User: The target is a gamma-glutamylcyclotransferase family protein from an unclassified Rhizorhapis, and the binder is a 63-residue minibinder.

Target sequence: MTDPDLLFVYGSLRRSSDHPMAATLASGADYVGTATTQGALYRIDWYPGLVRTDDPGSVVNGDLFHLHSPENLLPLLDDYEECTNRFPQPHEYRREVTMVRCNGMNLSAWAYYYNHPVTSDMTLIWHNV

Starting binder: MKEYREKQIKKLINKMGIVVEMIAYVYEQAKKNPDKKEKLIELIEKLFKFLIELQEELIELLQ

Predicted starting complex, target first:
Amino acid sequence: MTDPDLLFVYGSLRRSSDHPMAATLASGADYVGTATTQGALYRIDWYPGLVRTDDPGSVVNGDLFHLHSPENLLPLLDDYEECTNRFPQPHEYRREVTMVRCNGMNLSAWAYYYNHPVTSDMTLIWHNV
Amino acid sequence: MKEYREKQIKKLINKMGIVVEMIAYVYEQAKKNPDKKEKLIELIEKLFKFLIELQEELIELLQ
């Protein structure tokens, strides 16, 4: 299997979110649990962005979902994240495979990564919930 | 700043289209899952409320 059927979310798609898209995700997925991924989380304006980092101790908290039909839901999520061909490049986010830790296991999952350089007006989020 | 406002208008129109796609997706989930139908209809209502909020924001930008 080359592509995972798991999705790691750290912002408006998290299970605790009131955003209607989080409920839409949940309608087509099973919640696996809370998870972590190695990376850094920055505040971009009023929303978070996940970036890759060299610090192995830098971790980001999130939720892990098992998607019932990734081929049906991922295109909708990609549109929501504005990273499809409907939107001009460079896109603000890109979807990549990453390793997550969940329930004592290391798993491959999709995640949306911030796709612009981090600038000085963005702040590191040390403790996301 | 006309270029910035036009960019924001186009972004809102695209987002409204995406919300309509979310509604369609949730409608199909409600059809497949009759035991969850009432809760999924509540989600559709929530998505329509979000769509109205986007419409209001768009009208402000057009004025």

Where is the site?

Advisor: It spans the target's helical residues P20, M21, A23, T24, S27, G28, L73, L76, D79 and Y80, and loop residues E82, R86 and F87. Two binder helices face it. Every structure and binding outcome here is computed from models, not measured. Each step edits the baseline, the best design so far.

User: Suppose E21->D/Y25->R/V26->L goes into the binder. What happens to binding?

Advisor: It is predicted to weaken. In the starting design's first helix, E21 forms a salt bridge with target R86, Y25 rests on target G28, L73 and L76, and V26 meets target T24. The variant has no reliable pose, perhaps because arginine brings charge onto a leucine patch.

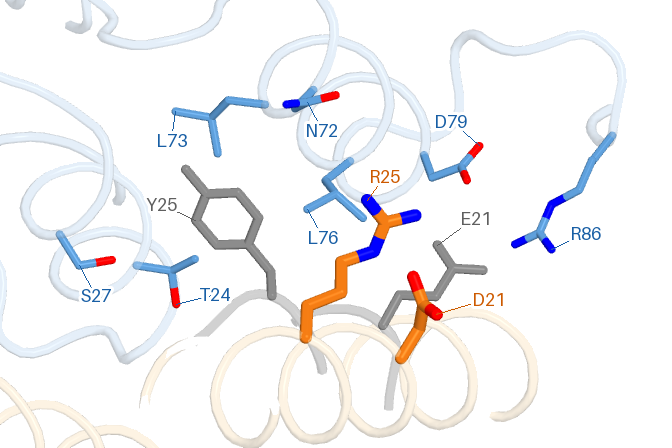
Binder edits Y25->R/E21->D near target L73, L76 and R86, with old side chains gray, new ones orange and target residues blue. These views use one predicted model apiece and draw its polar contacts as dashes; the description keeps to bonds found in a majority of the models.

User: Up, down or flat: how does V26->L/F50->Y affect binding?

Advisor: Down, in the prediction, and the pose is uncertain. Leucine may crowd target T24, where valine fits. Tyrosine also adds a hydroxyl to the second-helix ring lying against target H19 and P20, so either edit could be responsible.

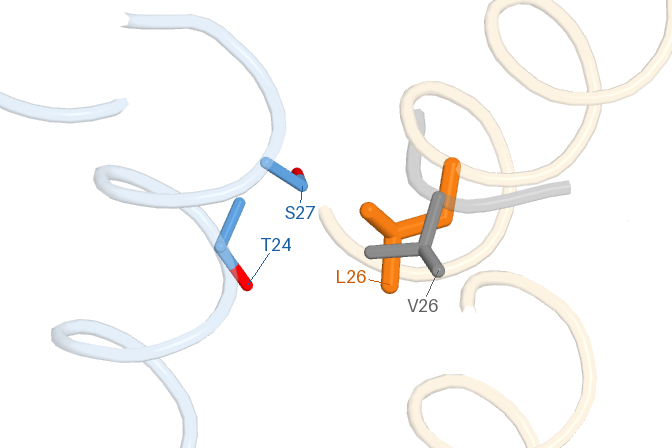
Binder edit V26->L beside target T24 and S27.

User: Would the binder bind better or worse after E21->W/M22->F?

Advisor: Worse, the model suggests, with no dependable placement. The binder's flexible M22 fits among target M21, T24, L76 and Y80, where a rigid ring may be too bulky. Tryptophan adds more bulk and cannot keep the salt bridge to target R86.

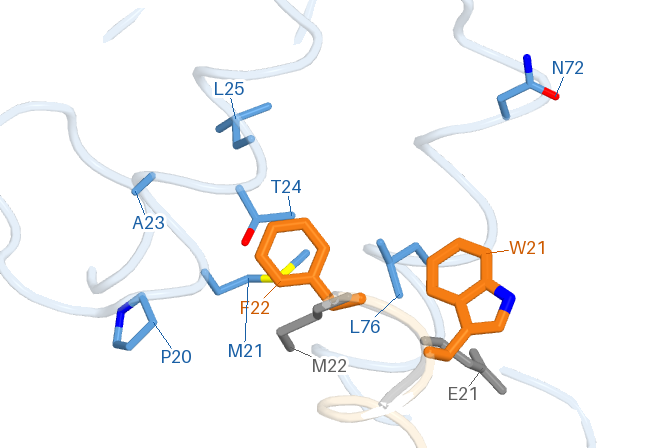
Binder edits M22->F/E21->W laid onto the earlier pose, near target M21, T24 and L76.

User: Is E21->N/Y25->F worse at binding than the baseline?

Advisor: No, it is predicted to be better, and it becomes the baseline. Binder F25 keeps tyrosine's contacts with target G28, L73 and L76 and adds T24 and N72. Binder N21 only grazes target L76 and R86, giving up the salt bridge but removing a negative charge near target D79. A more hydrophobic ring and less repulsion could both help.

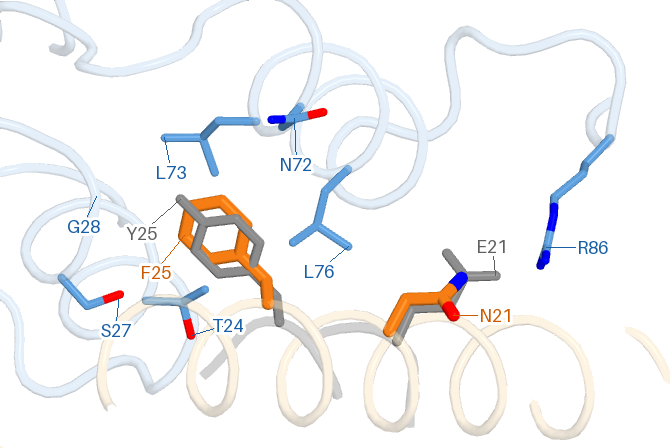
Binder edits Y25->F/E21->N among target T24, L73, L76 and R86.

User: What would I18->L/F25->D/L47->K do to binding?

Advisor: It would likely weaken greatly, and no convincing pose emerges. Aspartate replaces the ring on the target's leucines with a small charged group that is costly to bury. The other edits reshape the contact with target D79 and put a charge by target P20.

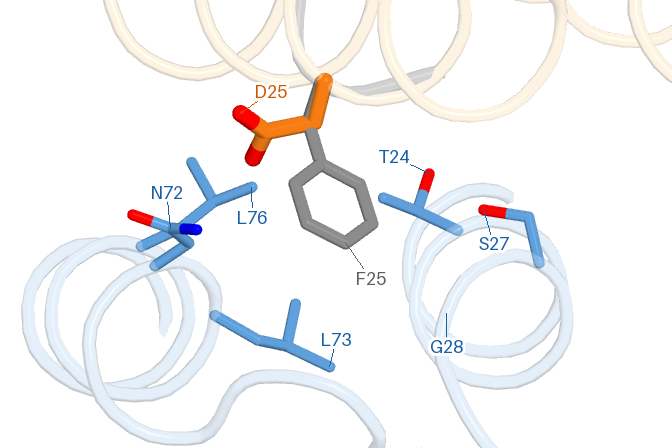
Binder edit F25->D laid onto the earlier pose, near target T24, L73 and L76.

User: Up, down or flat for K32->R/L43->A/F50->A?

Advisor: Down, as modelled. Binder L43 and F50 cover target A23 and P20, which the alanines scarcely reach, so lost hydrophobic contact is a plausible cause. Binder R32 loses lysine's faint touch on target S69, and binder M22 trades target L76 for Y80.

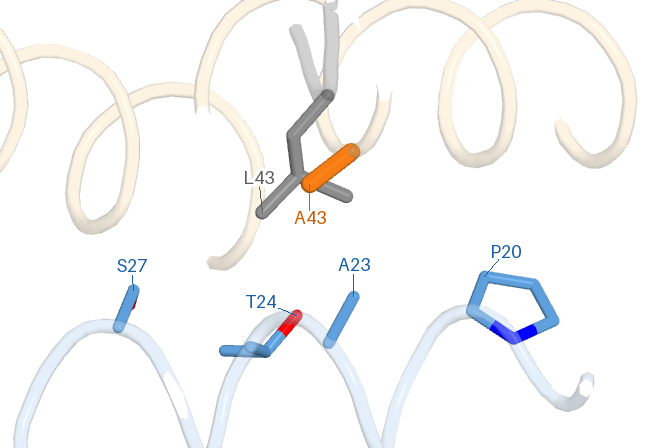
Binder edit L43->A facing target P20, A23 and T24.

User: Better or worse after F25->N/F50->Y?

Advisor: Much worse, by prediction, with the placement unresolved. Asparagine is uncharged, but probably too small and polar to replace a ring on target L73 and L76. The added hydroxyl near target P20 may contribute.

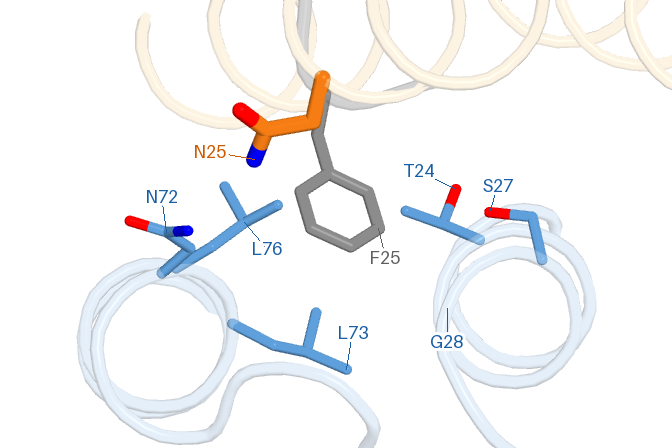
Binder edit F25->N laid onto the earlier pose, near target G28, L73 and L76.

User: Does F25->E/K32->P bind worse than the baseline?

Advisor: Yes, it is expected to be far worse, and it has no trustworthy pose. Glutamate puts charge where the ring meets the target's leucines. Binder K32 hardly contacts the target, but proline there could disrupt the first helix.

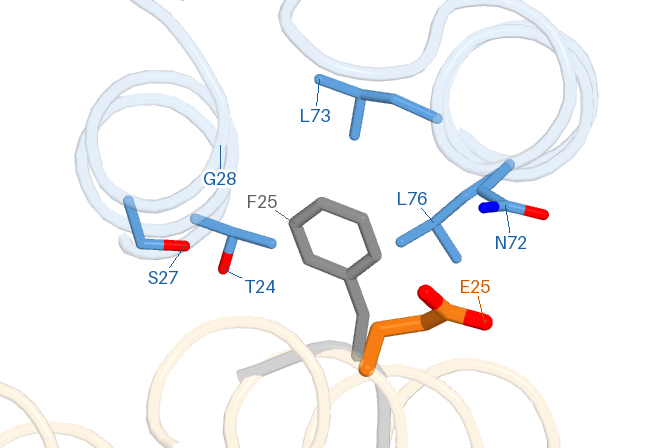
Binder edit F25->E laid onto the earlier pose, near target N72, L73 and L76.

User: Suppose I18->T/E28->N is introduced. What happens?

Advisor: Binding would probably weaken. Binder T18 keeps isoleucine's contact with target D79, adds Y80 and hydrogen bonds to R86, while binder N14 bonds to that arginine's backbone. Binder position 28 has no stable target contact either way. These contacts don't explain the decline.

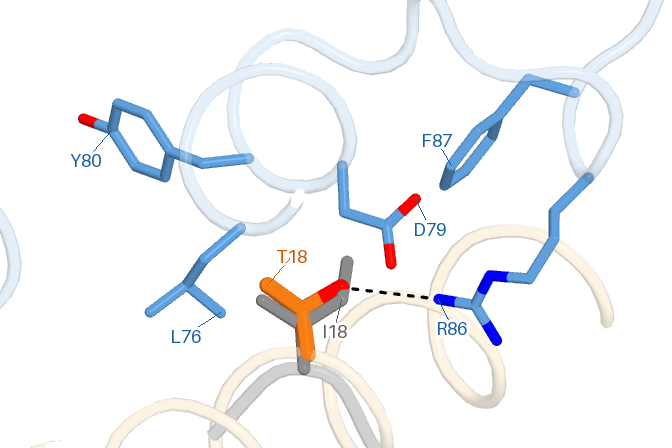
Binder edit I18->T beside target D79, Y80 and R86.

User: Is binding up, down or flat with F25->L/K32->E?

Advisor: Sharply down in the model, with no settled pose. Leucine is still hydrophobic, so the patch around target L73 and L76 may need a broad, flat ring. The charge reversal at binder position 32, near target S69, clouds that inference.

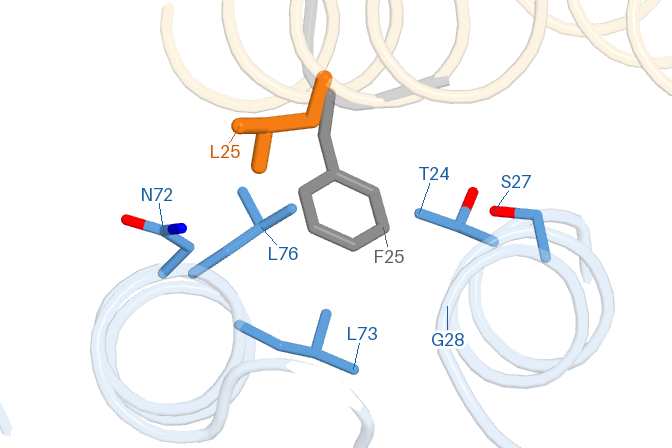
Binder edit F25->L laid onto the earlier pose, near target T24, L73 and L76.

User: Would N14->Y/I18->K/Q29->H bind better or worse?

Advisor: Far worse, according to the prediction, and the pose is in doubt. Lysine could pair with target D79, which binder I18 touches, but might be repelled by target R86. Rings also replace the binder's amides by target R86 and F87 and by S27 and G28, possibly crowding both spots.

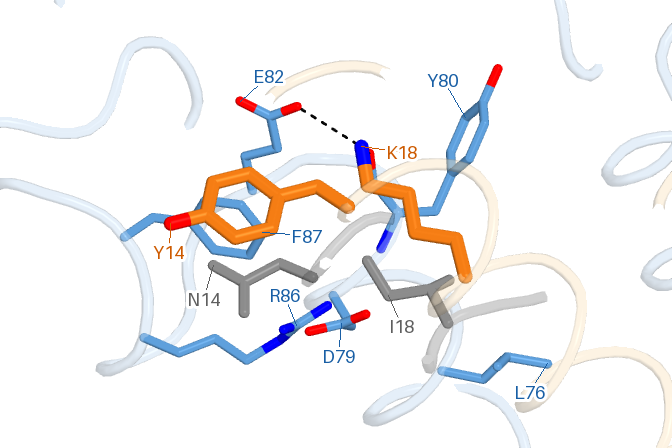
Binder edits I18->K/N14->Y near target D79, R86 and F87.

User: Is M22->I/L47->H/F50->E worse than the baseline?

Advisor: No, predicted binding improves, making this the baseline. Binder H47 keeps leucine's contact with target P20, adds M21 and hydrogen bonds to T24, plausibly suiting a surface that mixes nonpolar groups with a hydroxyl. Binder I22 retains only target M21, E50 leaves P20, and F25 loses N72. Meanwhile binder L43 gains target P20, and binder I18 gains R86 and F87. No single edit can take the credit.

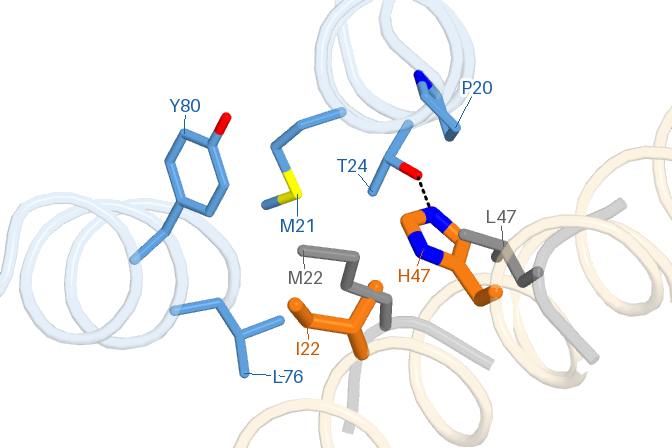
Binder edits M22->I/L47->H around target P20, M21 and T24.

User: What happens to binding with N14->Y/I22->N/Q29->N?

Advisor: It would likely fall a long way, with no credible pose. Binder position 22 turns polar against target M21, probably a poor match. Tyrosine also adds bulk where binder N14 brushes target R86, and the side chain on target S27 shortens.

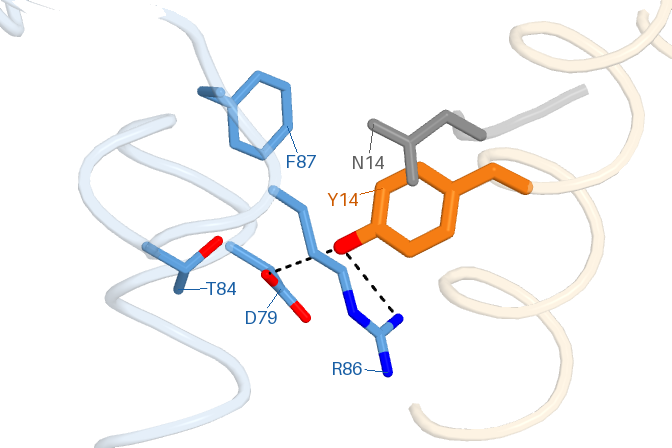
Binder edit N14->Y near target R86 and F87.

User: Up, down or flat for K7->R/Q29->N?

Advisor: The prediction is down. Binder N29 replaces glutamine's packing on target S27 with hydrogen bonds to its side chain and backbone, which may do little more than replace bonds to water. Binder I18 loses target R86, and binder position 7 makes no lasting contact before or after.

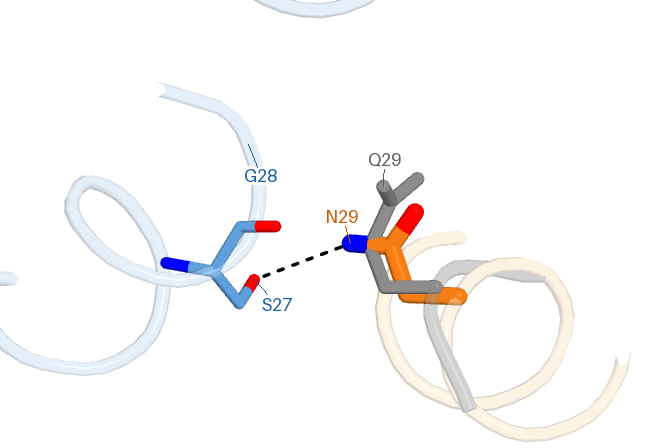
Binder edit Q29->N beside target S27 and G28.

User: Better or worse after K15->M/I22->L/F25->Y?

Advisor: Worse, apparently, in the model. Binder L22 still meets target M21, but binder H47 no longer does. Binder Y25 stays on target T24, L73 and L76 while exchanging G28 for N72, and binder M15 loses lysine's slight contact with target E82. Several small changes may add up.

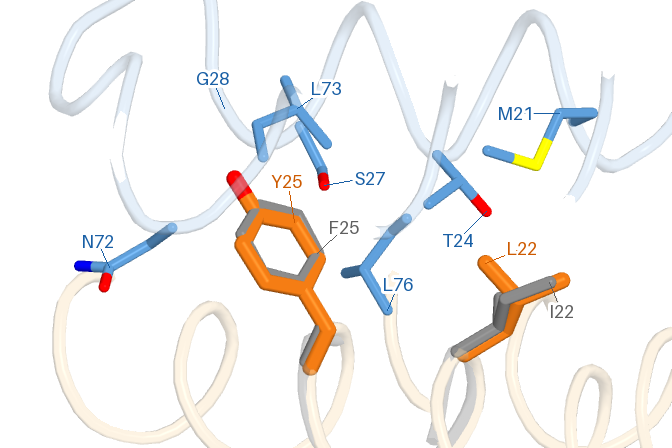
Binder edits F25->Y/I22->L near target M21, N72, L73 and L76.

User: Is K15->R/V26->A/K46->M a worse binder than the baseline?

Advisor: Yes, much worse as computed, and it cannot be placed reliably. Alanine may leave a gap where binder V26 meets target T24. The other edits keep a positive charge near target E82 and remove one beside target P20, and their effects can't be separated.

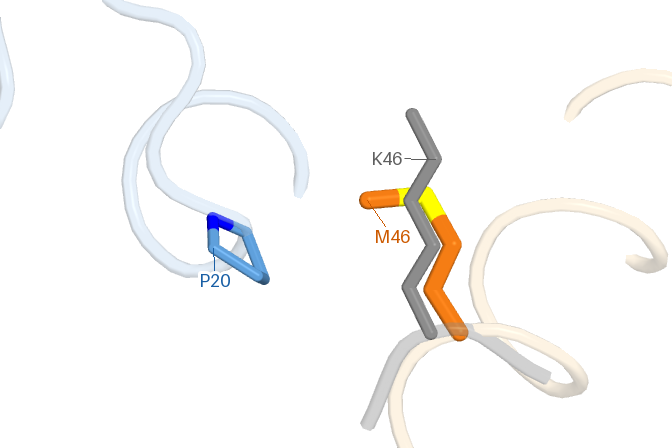
Binder edit K46->M beside target P20.

User: Suppose the binder gets N14->A/H47->Y/I52->A. What then?

Advisor: Little change is expected, so the baseline stays. Like histidine, binder Y47 lies on target P20 and hydrogen bonds to T24, suggesting that either polar ring serves. It also bonds to the target backbone at P20 and M21, while binder K46 loses P20. Binder position 14 still just grazes target R86, and position 52 stays out of steady contact.

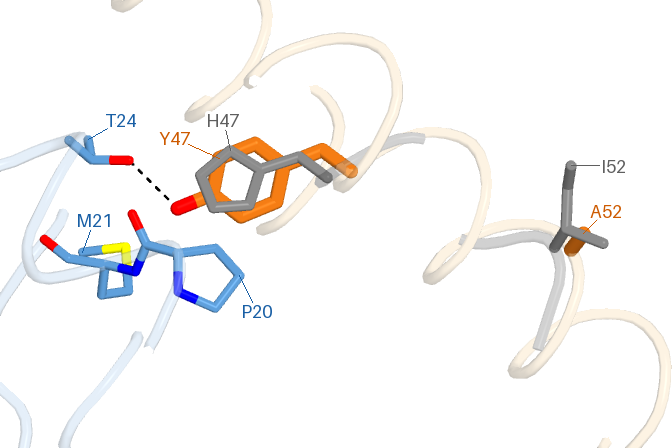
Binder edits H47->Y/I52->A, with target P20, M21 and T24.

User: Up, down or flat with N14->D/Q29->N?

Advisor: Down, the model says. Binder D14 turns a faint touch on target R86 into a salt bridge, and binder N29 again swaps packing on target S27 for hydrogen bonds. The new bonds don't explain the drop, though the shared edit raises the possibility that glutamine fits better.

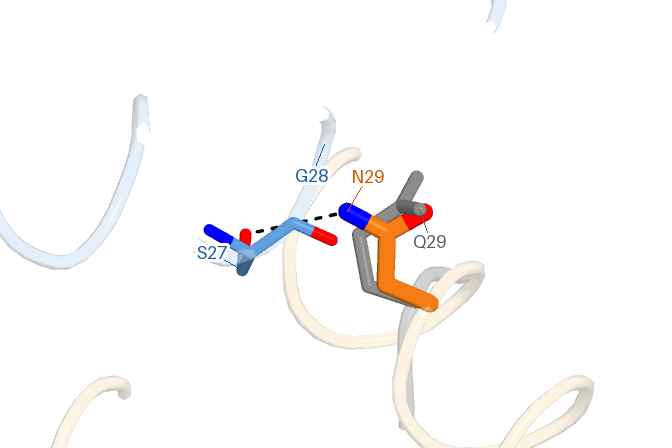
Binder edit Q29->N facing target S27 and G28.

User: Would K11->R/G17->E/I18->T bind better or worse?

Advisor: Better, by prediction, and it becomes the baseline. Binder positions 11 and 17 previously have no steady contact. Now R11 forms a salt bridge with target E82 and rests on F87, while E17 pairs with target R86. Binder T18 keeps target D79, trades F87 for Y80 and hydrogen bonds to R86. Binder N14 and K15 gain target F87, and K15 also packs against E82. Since I18->T appears earlier in a variant predicted to be weaker, any benefit from it may depend on context.

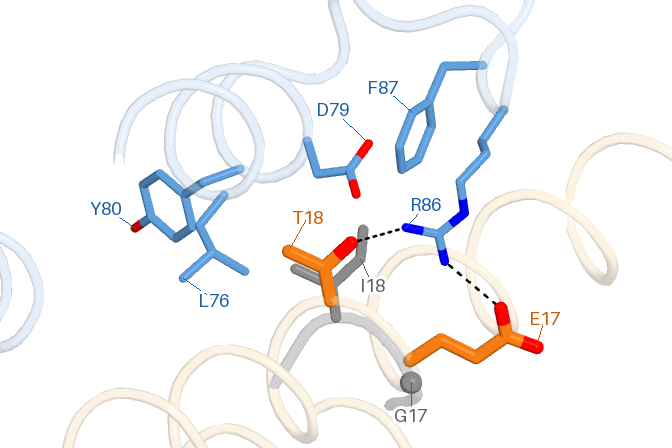
Binder edits I18->T/G17->E near target D79, Y80, R86 and F87.

User: Which design is best overall?

Advisor: That one, carrying K11->R/G17->E/I18->T/E21->N/M22->I/Y25->F/L47->H/F50->E. It is predicted to bind far better than the start, with a confidently modelled interface.

Final binder: MKEYREKQIKRLINKMETVVNIIAFVYEQAKKNPDKKEKLIELIEKHFKELIELQEELIELLQ

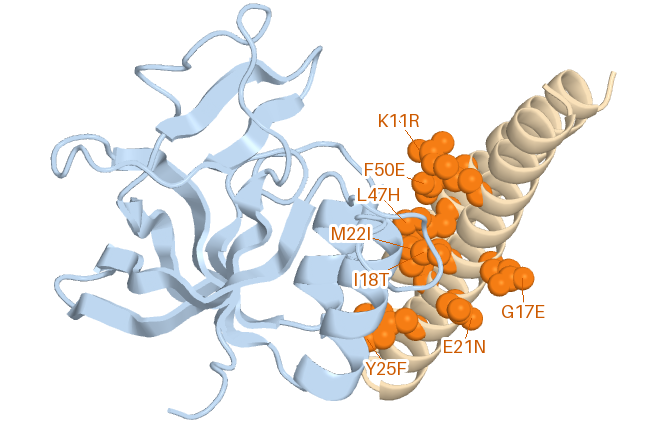
The final complex, with the target pale blue, the binder pale orange and side chains that differ from the start as orange spheres.

User: What does this target want from a binder?

Advisor: The predictions favor a hydrophobic center with complementary polar groups around it, though every step combines edits, so individual preferences are inferences. On the first helix, they favor an aromatic ring at binder position 25, preferably phenylalanine, over target T24, G28, L73 and L76. Beside it go a medium-sized hydrophobic residue such as I22 against target M21 and Y80, V26 against target T24, and Q29 against target S27.

Toward the target's loop, they favor binder R11 and K15 opposite target E82 and F87, with binder N14, E17 and T18 around target R86. Binder position 21, near target D79, can be neutral. On the second helix, binder L43 and K46 cover target P20, and histidine or tyrosine at 47 supplies both a ring and a hydrogen bond to target T24.

They argue against charged or nonaromatic residues at binder position 25, a ring or polar group at 22, resizing V26, shortening Q29, and tyrosine at 14. An extra hydrogen bond or salt bridge is no guarantee of better predicted binding.